# Nanobody design against the Streptomyces glycine cleavage system H protein

Target sequence: MVPEELKYTEKHVWVLRTGEDEVRVGITDNAQDRLGTVVSAHLPRVGEIFTTGQGMGQVKSAAAAFDVYVPLSGKVVAVNDELVSNPGAANEDPYGEGWLVAIDLTDTGELDDLLDASAYERLVDQG

Starting nanobody, numbered sequentially rather than by an antibody scheme: QVQLVESGGGLVQPGRSLRLSCAASGYKHGFLFMAWYRQAPGKQRELVASILLGGDTKYADSVKGRFTISRDNGKNTVYLQMNSLKPEDTAVYYCNVSFGKYWGQGTQVTVSS

Co-folded model of the target and the binder:
């Protein structure tokens, strides 16, 4: 499932712009399906600053770890604490309760580099 | 458990207004996507309006300028203000959240003389 309303990265991260300089971020349905049942998430702290493409955390199953690469440069302003007690939300609702972080953007121009749903679907179908 | 309860439907005369509400329970965070769909007898379910967490809205052409979608994130509730109602607006109206994942049971809107 690839919602048309979201933007995506080649590293299987979805992005929704939630304000002029703010986005919400999570892993795609494709990523959670490949990873399997999520048993933990290691997320950054509020206040940490990242540049596009840096690793910001991991989502782990019993079999694998999925590295989460930050999609846009900015400062983490919120983290989904629910994933501590309910990590399976990443599997059951990746575009909802399975969200990971919110980011206050330092370069909104980077939004133009994100994939739309059609482009992301082509990428997943090729791989 | 996400549960959606629609309210505010009814029978009204053409030109009148109704306000639909959909209250969500069992969900802690704001939904990325909340929407109203409708299904008239013998027709396919169609999108009426949607609203994203950031506030961006989308409307079916048939309702633009007459209907307004809004949300109250503190109450996990989405609204549809329906003005200048026409008989063609008669349908069951369904609340949807999370891109088709969760649906309410629907509320009937009937616009008739």
């Amino acid at each position: 499932m690839v919602p048309e309303e979201l933007k995506y990265t080649e590293k299987h991260v979805w992005v929704l712009r939630t304000g002029e300089d703010e986005v919400r971020v999570g892993i795609t349905d494709n990523a959670q399906d490949r990873l399997g049942t999520v048993v933990s998430a290691h997320l950054p702290r509020v206040g940490e600053i990242f540049t596009t493409g840096q690793g910001m955390g991991q989502v782990k199953s019993a079999a694998a770890a999925f590295d989460v690469y930050v999609p846009l440069s900015g400062k983490v302003v919120a983290v989904n604490d629910e994933l501590v007690s309910n990590p399976g939300a990443a599997n059951e609702d990746p575009y909802g309760e399975g969200w990971l972080v919110a980011i206050d953007l330092t370069d909104t121009g980077e939004l133009d580099d994100l994939l739309d749903a059609s482009a992301y679907e082509r990428l997943v179908d090729q791989g | 458990q996400v549960q959606l309860v629609e309210s505010g439907g009814g029978l009204v005369q053409p030109g009148r207004s109704l306000r639909l509400s959909c209250a969500a329970s069992g969900y802690k965070h704001g939904f990325l996507f909340m929407a109203w769909y409708r299904q008239a007898p013998g027709k396919q379910r169609e999108l009426v309006a949607s609203i994203l967490l950031g506030g961006d809205t989308k409307y079916a052409d048939s309702v633009k300028g007459r209907f307004t979608i809004s949300r109250d994130n503190g109450k996990n509730t989405v609204y549809l203000q329906m003005n200048s109602l026409k008989p063609e607006d008669t349908a069951v109206y369904y609340c949807n959240v999370s891109f088709g994942k969760y649906w309410g049971q629907g509320t009937q809107v009937t616009v008739s003389s």

All structures and binding effects here were inferred by computation, not observed in experiments.

## CDR1 and CDR3

Step 1 made His29Tyr in CDR1, where the histidine had packed against target Trp99 and hydrogen-bonded to it. The mutation was expected to help, and this design became the template for further changes. Tyr29 still lay against target Trp99, touched Glu82 and hydrogen-bonded to Asp81, while binder Lys28 gained a salt bridge to that aspartate. The longer ring probably brought a hydrogen-bond donor within reach of the acidic patch.

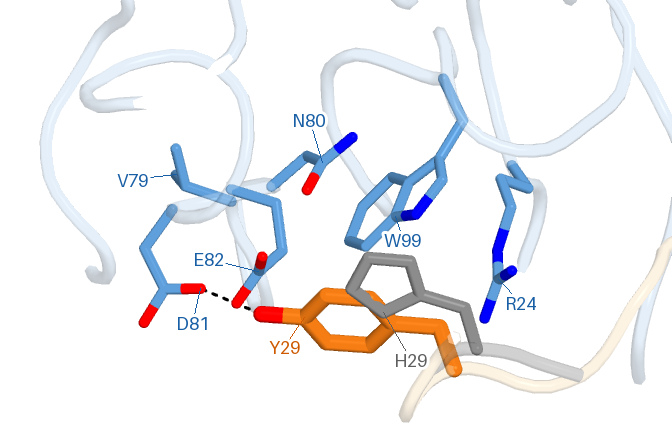
His29Tyr, with the old side chain gray, the new one orange, and target residues including Asp81, Glu82 and Trp99 blue. The close-ups each come from a single predicted structure, whose polar contacts are dashed; the description keeps to bonds found in a majority of the models.

Step 2 combined Ser98Gln, Phe99Leu and Tyr102His in CDR3. Ser98 had hydrogen-bonded to target Asp93, and Phe99 had nestled among target Met1, Pro3, Glu5, Leu6 and Tyr95. Tyr102 had touched target Asp93 and hydrogen-bonded to Glu97. The set was expected to hurt badly. The nanobody could not be placed reliably, perhaps partly because leucine covered less of the largely hydrophobic patch.

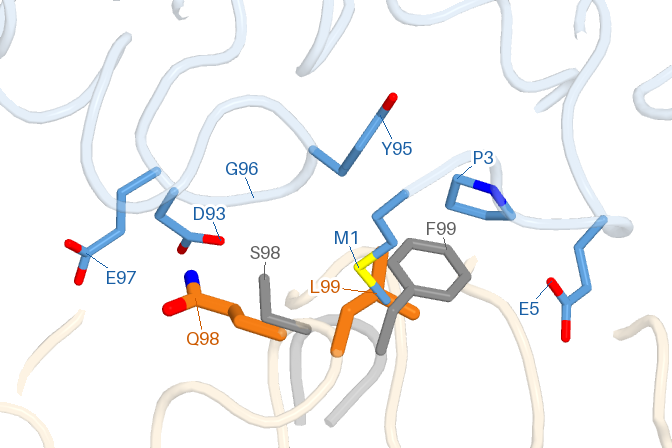
Phe99Leu and Ser98Gln near target Met1, Pro3, Asp93 and Tyr95.

Step 3 tried Gly26Lys, Tyr27Ser and Tyr29Trp. Gly26 had grazed target Glu97, Tyr27 had contacted target Glu97 and Trp99, and Tyr29 had bonded to target Asp81. These mutations were expected to hurt. Lys26 still only grazed the target, and Ser27 made no lasting contact. Trp29 packed against target Ala78 and Trp99 and bonded to Arg24 through its backbone, which apparently did not make up for losses such as the Asp81 bond.

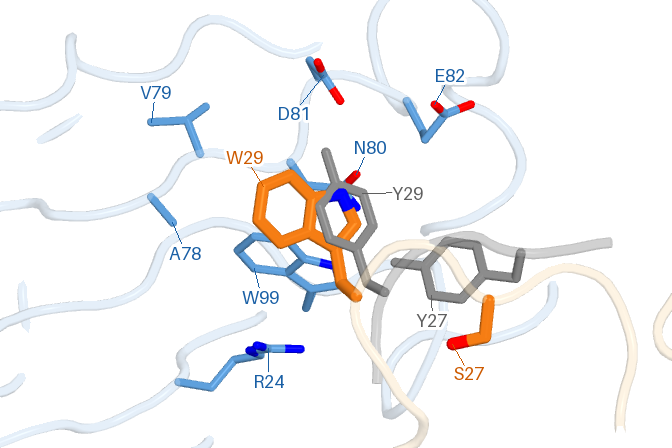
Tyr29Trp and Tyr27Ser with target Arg24, Ala78, Asp81 and Trp99.

## The flank of CDR2

In step 4, Lys58Ile replaced a lysine that had formed a salt bridge with target Glu4. It was expected to hurt considerably. Isoleucine found no stable partner, suggesting that the charge pair had mattered.

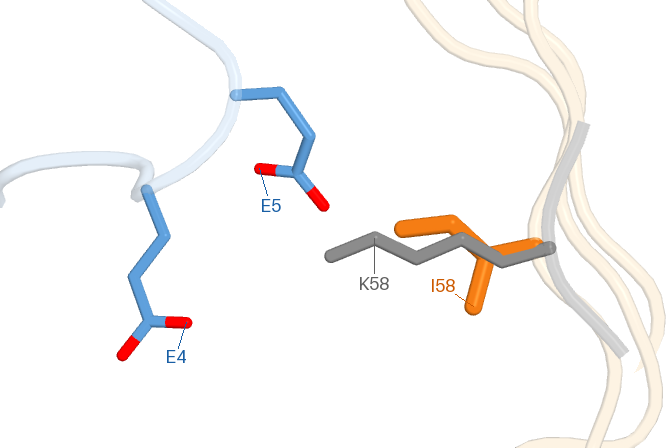
Lys58Ile beside target Glu4 and Glu5.

Step 5, Asp56Ser, changed a residue with no persistent target contact. It was expected to make little difference, and the template was retained. Serine also stayed clear of the target, which probably explained the tolerance.

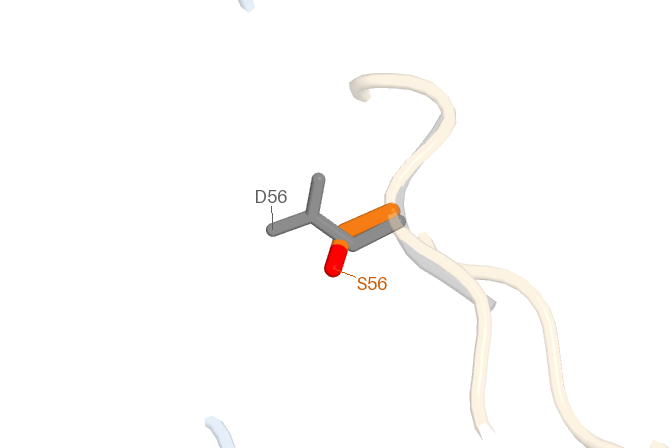
Asp56Ser, with no target residue close enough to be drawn.

## The loops facing target Arg24, Tyr95 and Trp99

Step 6 brought together Tyr27Val, Gly30Pro and Phe33Tyr. Tyr27 had touched target Glu97 and bonded to Trp99, the Gly30 backbone had bonded to target Arg24, and Phe33 had rested on target Glu5. The combination was expected to help and became the new template. Val27 and Tyr33 preserved the packing, but both hydrogen bonds disappeared, with Pro30 only brushing target Arg24. The contacts did not explain the gain. Proline may have stiffened the loop, although no mutation was tested alone.

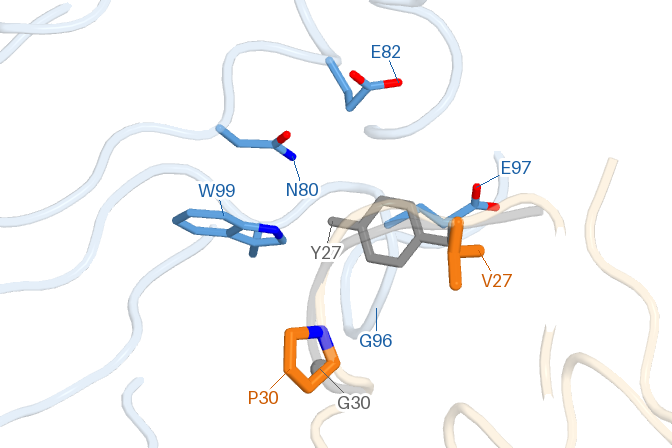
Tyr27Val and Gly30Pro near target Glu82, Glu97 and Trp99.

Step 7 made Phe99Asn, at the binder ring lying between the target's N-terminal residues and Tyr95. This was expected to hurt severely. No dependable binding arrangement emerged, probably because a small polar amide could not replace a broad nonpolar surface.

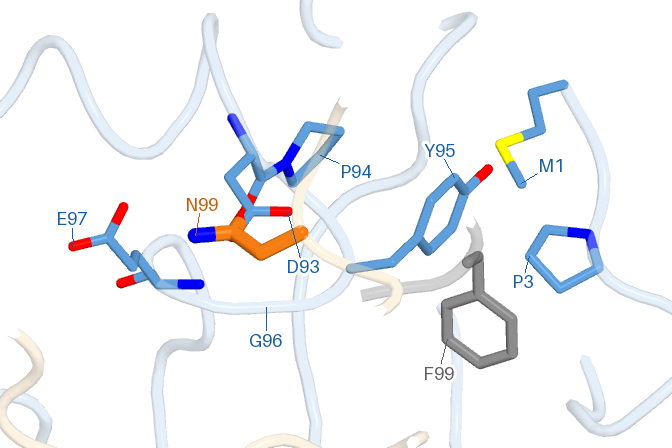
Phe99Asn laid onto the template's pose, near target Met1, Pro3 and Tyr95.

Step 8 joined Tyr29His with Leu53Met and Gly54Glu. Tyr29 had bonded to target Asp81, Leu53 had touched target Thr18, and Gly54 had skimmed target Arg17 and Thr18. Together they were expected to hurt greatly. Met53 kept its contact and Glu54 met target Thr18 and Gly19, but His29 engaged only target Trp99. Undoing the first step plausibly contributed.

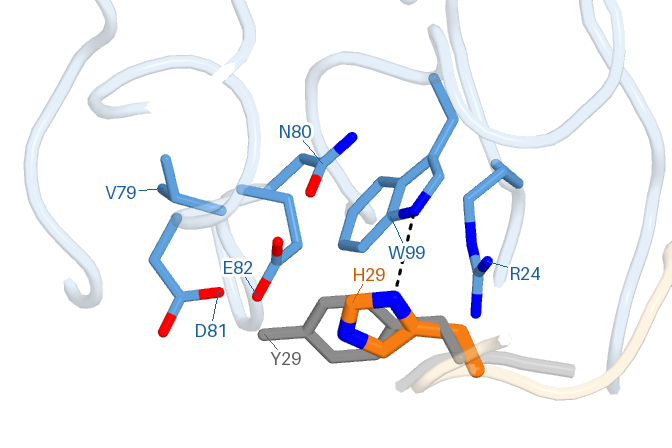
Tyr29His beside target Asp81, Glu82 and Trp99.

In step 9, Pro30Arg replaced the proline that had lightly touched target Arg24. It was expected to hurt a great deal. The two arginines lay close together, and binder Lys28 lost its salt bridge to target Asp81. Repulsion between the positive charges probably displaced CDR1.

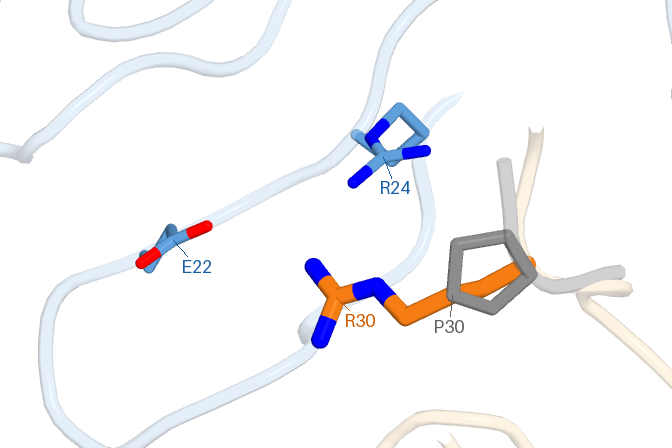
Pro30Arg with target Glu22 and Arg24.

## The target's N-terminus and Asp93 loop

Step 10 comprised Leu53Glu, Ser98Asn and Lys101Asn. The old residues had, respectively, packed against target Thr18, bonded to Asp93 and bonded to the Glu92 backbone. The trio was expected to hurt badly, and the complex could not be modelled with confidence. Removing a positive charge and adding a negative one may have suited this acidic target poorly.

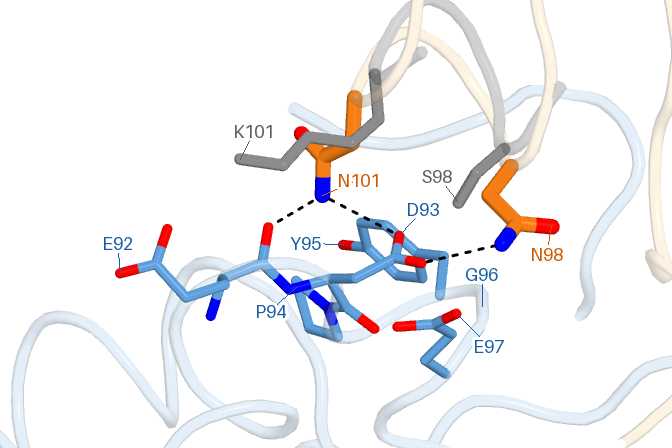
Ser98Asn and Lys101Asn near target Glu92 and Asp93.

Step 11 enlarged three side chains through Leu32Trp, Leu53Tyr and Phe99Trp. Leu32 had lain against target Trp14 and Leu16, Leu53 against target Thr18, and Phe99 in the N-terminal patch. The changes were expected to hurt substantially. Trp32 reached target Leu16, Arg24, Trp99 and the Tyr95 backbone, and Tyr53 kept its contact. The binder's new Trp99 held the patch and added a hydrogen bond to target Glu5. However, binder Lys28 and Tyr29 both lost target Asp81, so the extra bulk may have pushed CDR1 away from its anchor.

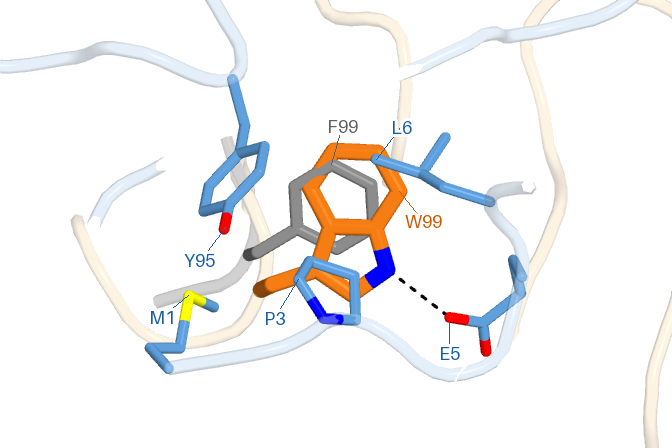
Phe99Trp among target Met1, Pro3, Glu5, Leu6 and Tyr95.

Step 12 introduced Leu52Asn, Phe99Asp and Tyr102Glu. Leu52 had touched target Glu5, Phe99 had covered the adjoining patch, and Tyr102 had bonded to target Glu97. This set was expected to hurt severely. Its placement was uncertain, plausibly because it traded nonpolar packing for negative charges near target carboxylates.

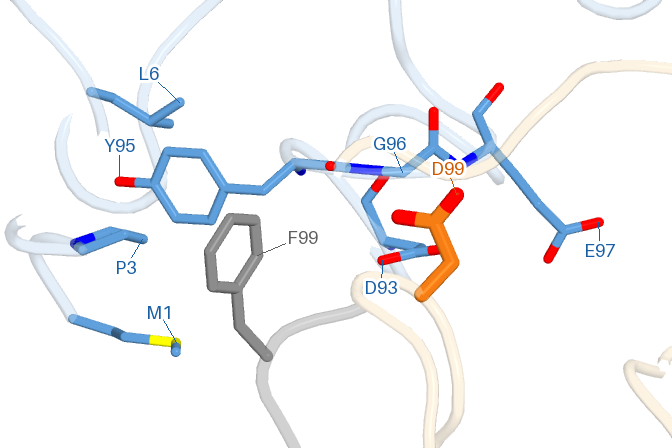
Phe99Asp laid onto the template's pose, near target Leu6, Asp93 and Tyr95.

Step 13 tested Tyr29Leu, Leu32Ile and Ser98Lys. Tyr29 and Ser98 had bonded to target Asp81 and Asp93, while Leu32 had contacted target Trp14 and Leu16. The mutations were expected to hurt greatly, leaving no trustworthy model of the contacts. Removing two hydroxyls that had each engaged an aspartate was one possible cause.

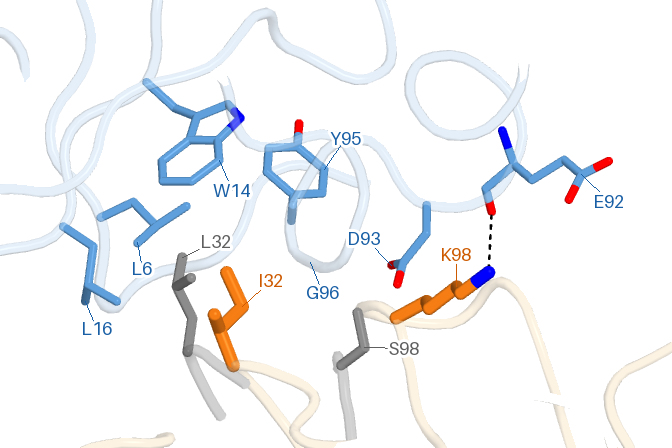
Leu32Ile and Ser98Lys with target Trp14, Leu16 and Asp93.

Step 14 made only Ser98Gly, at the serine hydrogen-bonded to target Asp93. Small as it was, the change was expected to hurt considerably. Glycine made no lasting contact, and binder Tyr102 lost its bond to target Glu97. The missing hydroxyl and a more flexible backbone could both have loosened CDR3.

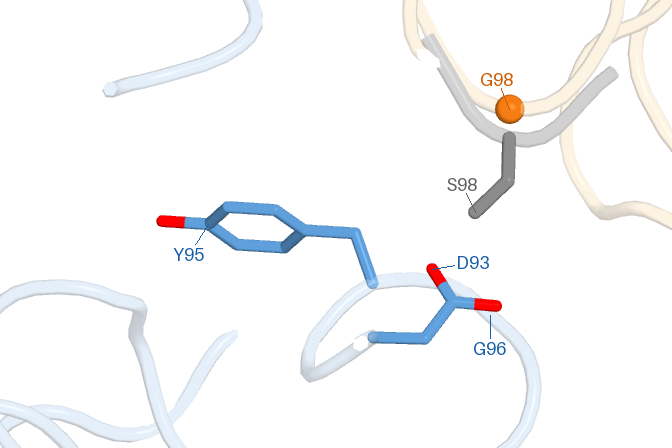
Ser98Gly beside target Asp93, Tyr95 and Gly96.

In step 15, Leu52Glu replaced the leucine resting against target Glu5. It was expected to hurt badly. No reliable pose was found, probably because the mutation set one carboxylate against another.

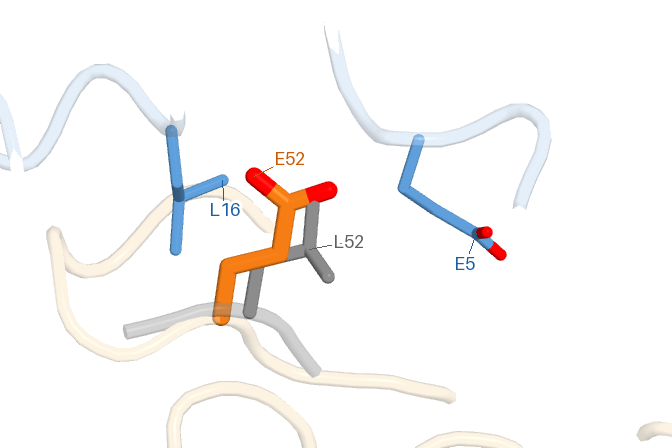
Leu52Glu with target Glu5 and Leu16.

## The surface from target Asp81 to Trp14

Step 16, Tyr29Asn, changed the residue that had spanned target Asp81, Glu82 and Trp99. The swap was expected to hurt a great deal. Asn29 touched only target Trp99, and binder Lys28 lost its salt bridge. Like histidine, asparagine could donate a hydrogen bond but was apparently too short to reach target Asp81.

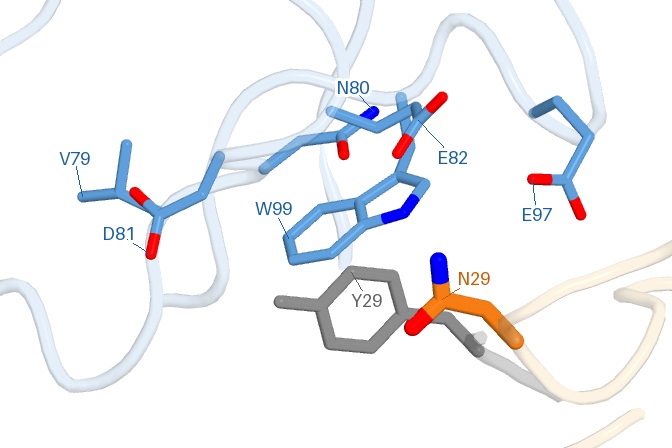
Tyr29Asn near target Asp81, Glu82 and Trp99.

Step 17 combined Lys28Glu, Leu32Tyr and Leu52Asn. Lys28 had paired with target Asp81 and touched Glu82, Leu32 had met target Trp14 and Leu16, and Leu52 had met target Glu5. These mutations were expected to hurt severely, and the nanobody's position was unresolved. Reversing a charge beside two target acids was a likely contributor, though it was not isolated.

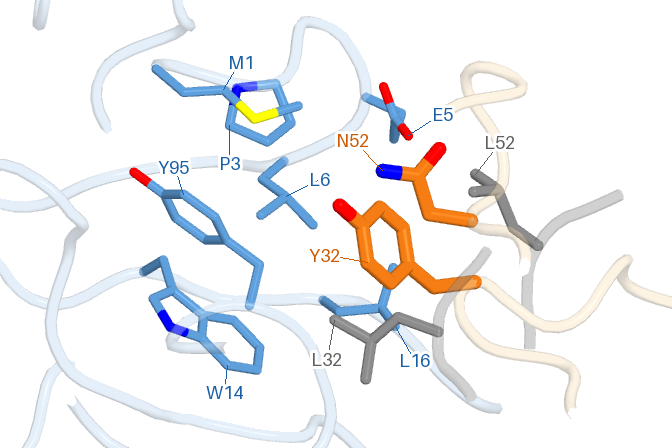
Leu32Tyr and Leu52Asn near target Glu5, Trp14 and Leu16.

## The whole interface

The best design was the template from step 6, carrying Tyr27Val, His29Tyr, Gly30Pro and Phe33Tyr. It was predicted to bind better than the starting nanobody, with a confidently modelled interface.

Final sequence: QVQLVESGGGLVQPGRSLRLSCAASGVKYPFLYMAWYRQAPGKQRELVASILLGGDTKYADSVKGRFTISRDNGKNTVYLQMNSLKPEDTAVYYCNVSFGKYWGQGTQVTVSS

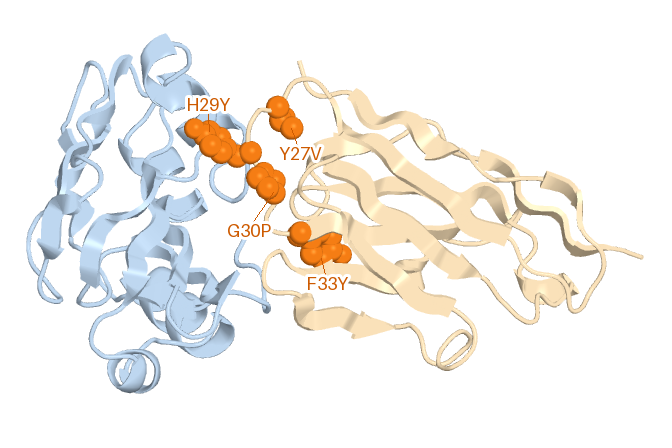
The final complex, with the target pale blue, the binder pale orange and the side chains that differ from the start as orange spheres.

In CDR1, the predictions favored Tyr29, long enough to touch target Trp99 while bonding to Asp81, with a positive Lys28 beside it. In CDR3, they favored the aromatic Phe99 on the patch formed by the target's N-terminus and Tyr95, and the small hydroxyl of Ser98 at target Asp93. Binder Lys101 and Tyr102 added hydrogen bonds along the same target loop.

Binder leucines 32, 52 and 53 supplied nonpolar packing, although only Leu52 was tested alone. Lysine was favored at binder position 58, where it had paired with target Glu4 in an earlier template. Val27, Pro30 and Tyr33 were supported only as a group.

The predictions argued against an acid at binder position 52, arginine at 30, a small polar residue at 99, and shortening Tyr29 or Ser98. Enlarging several side chains at once was also disfavored, even when it added contacts.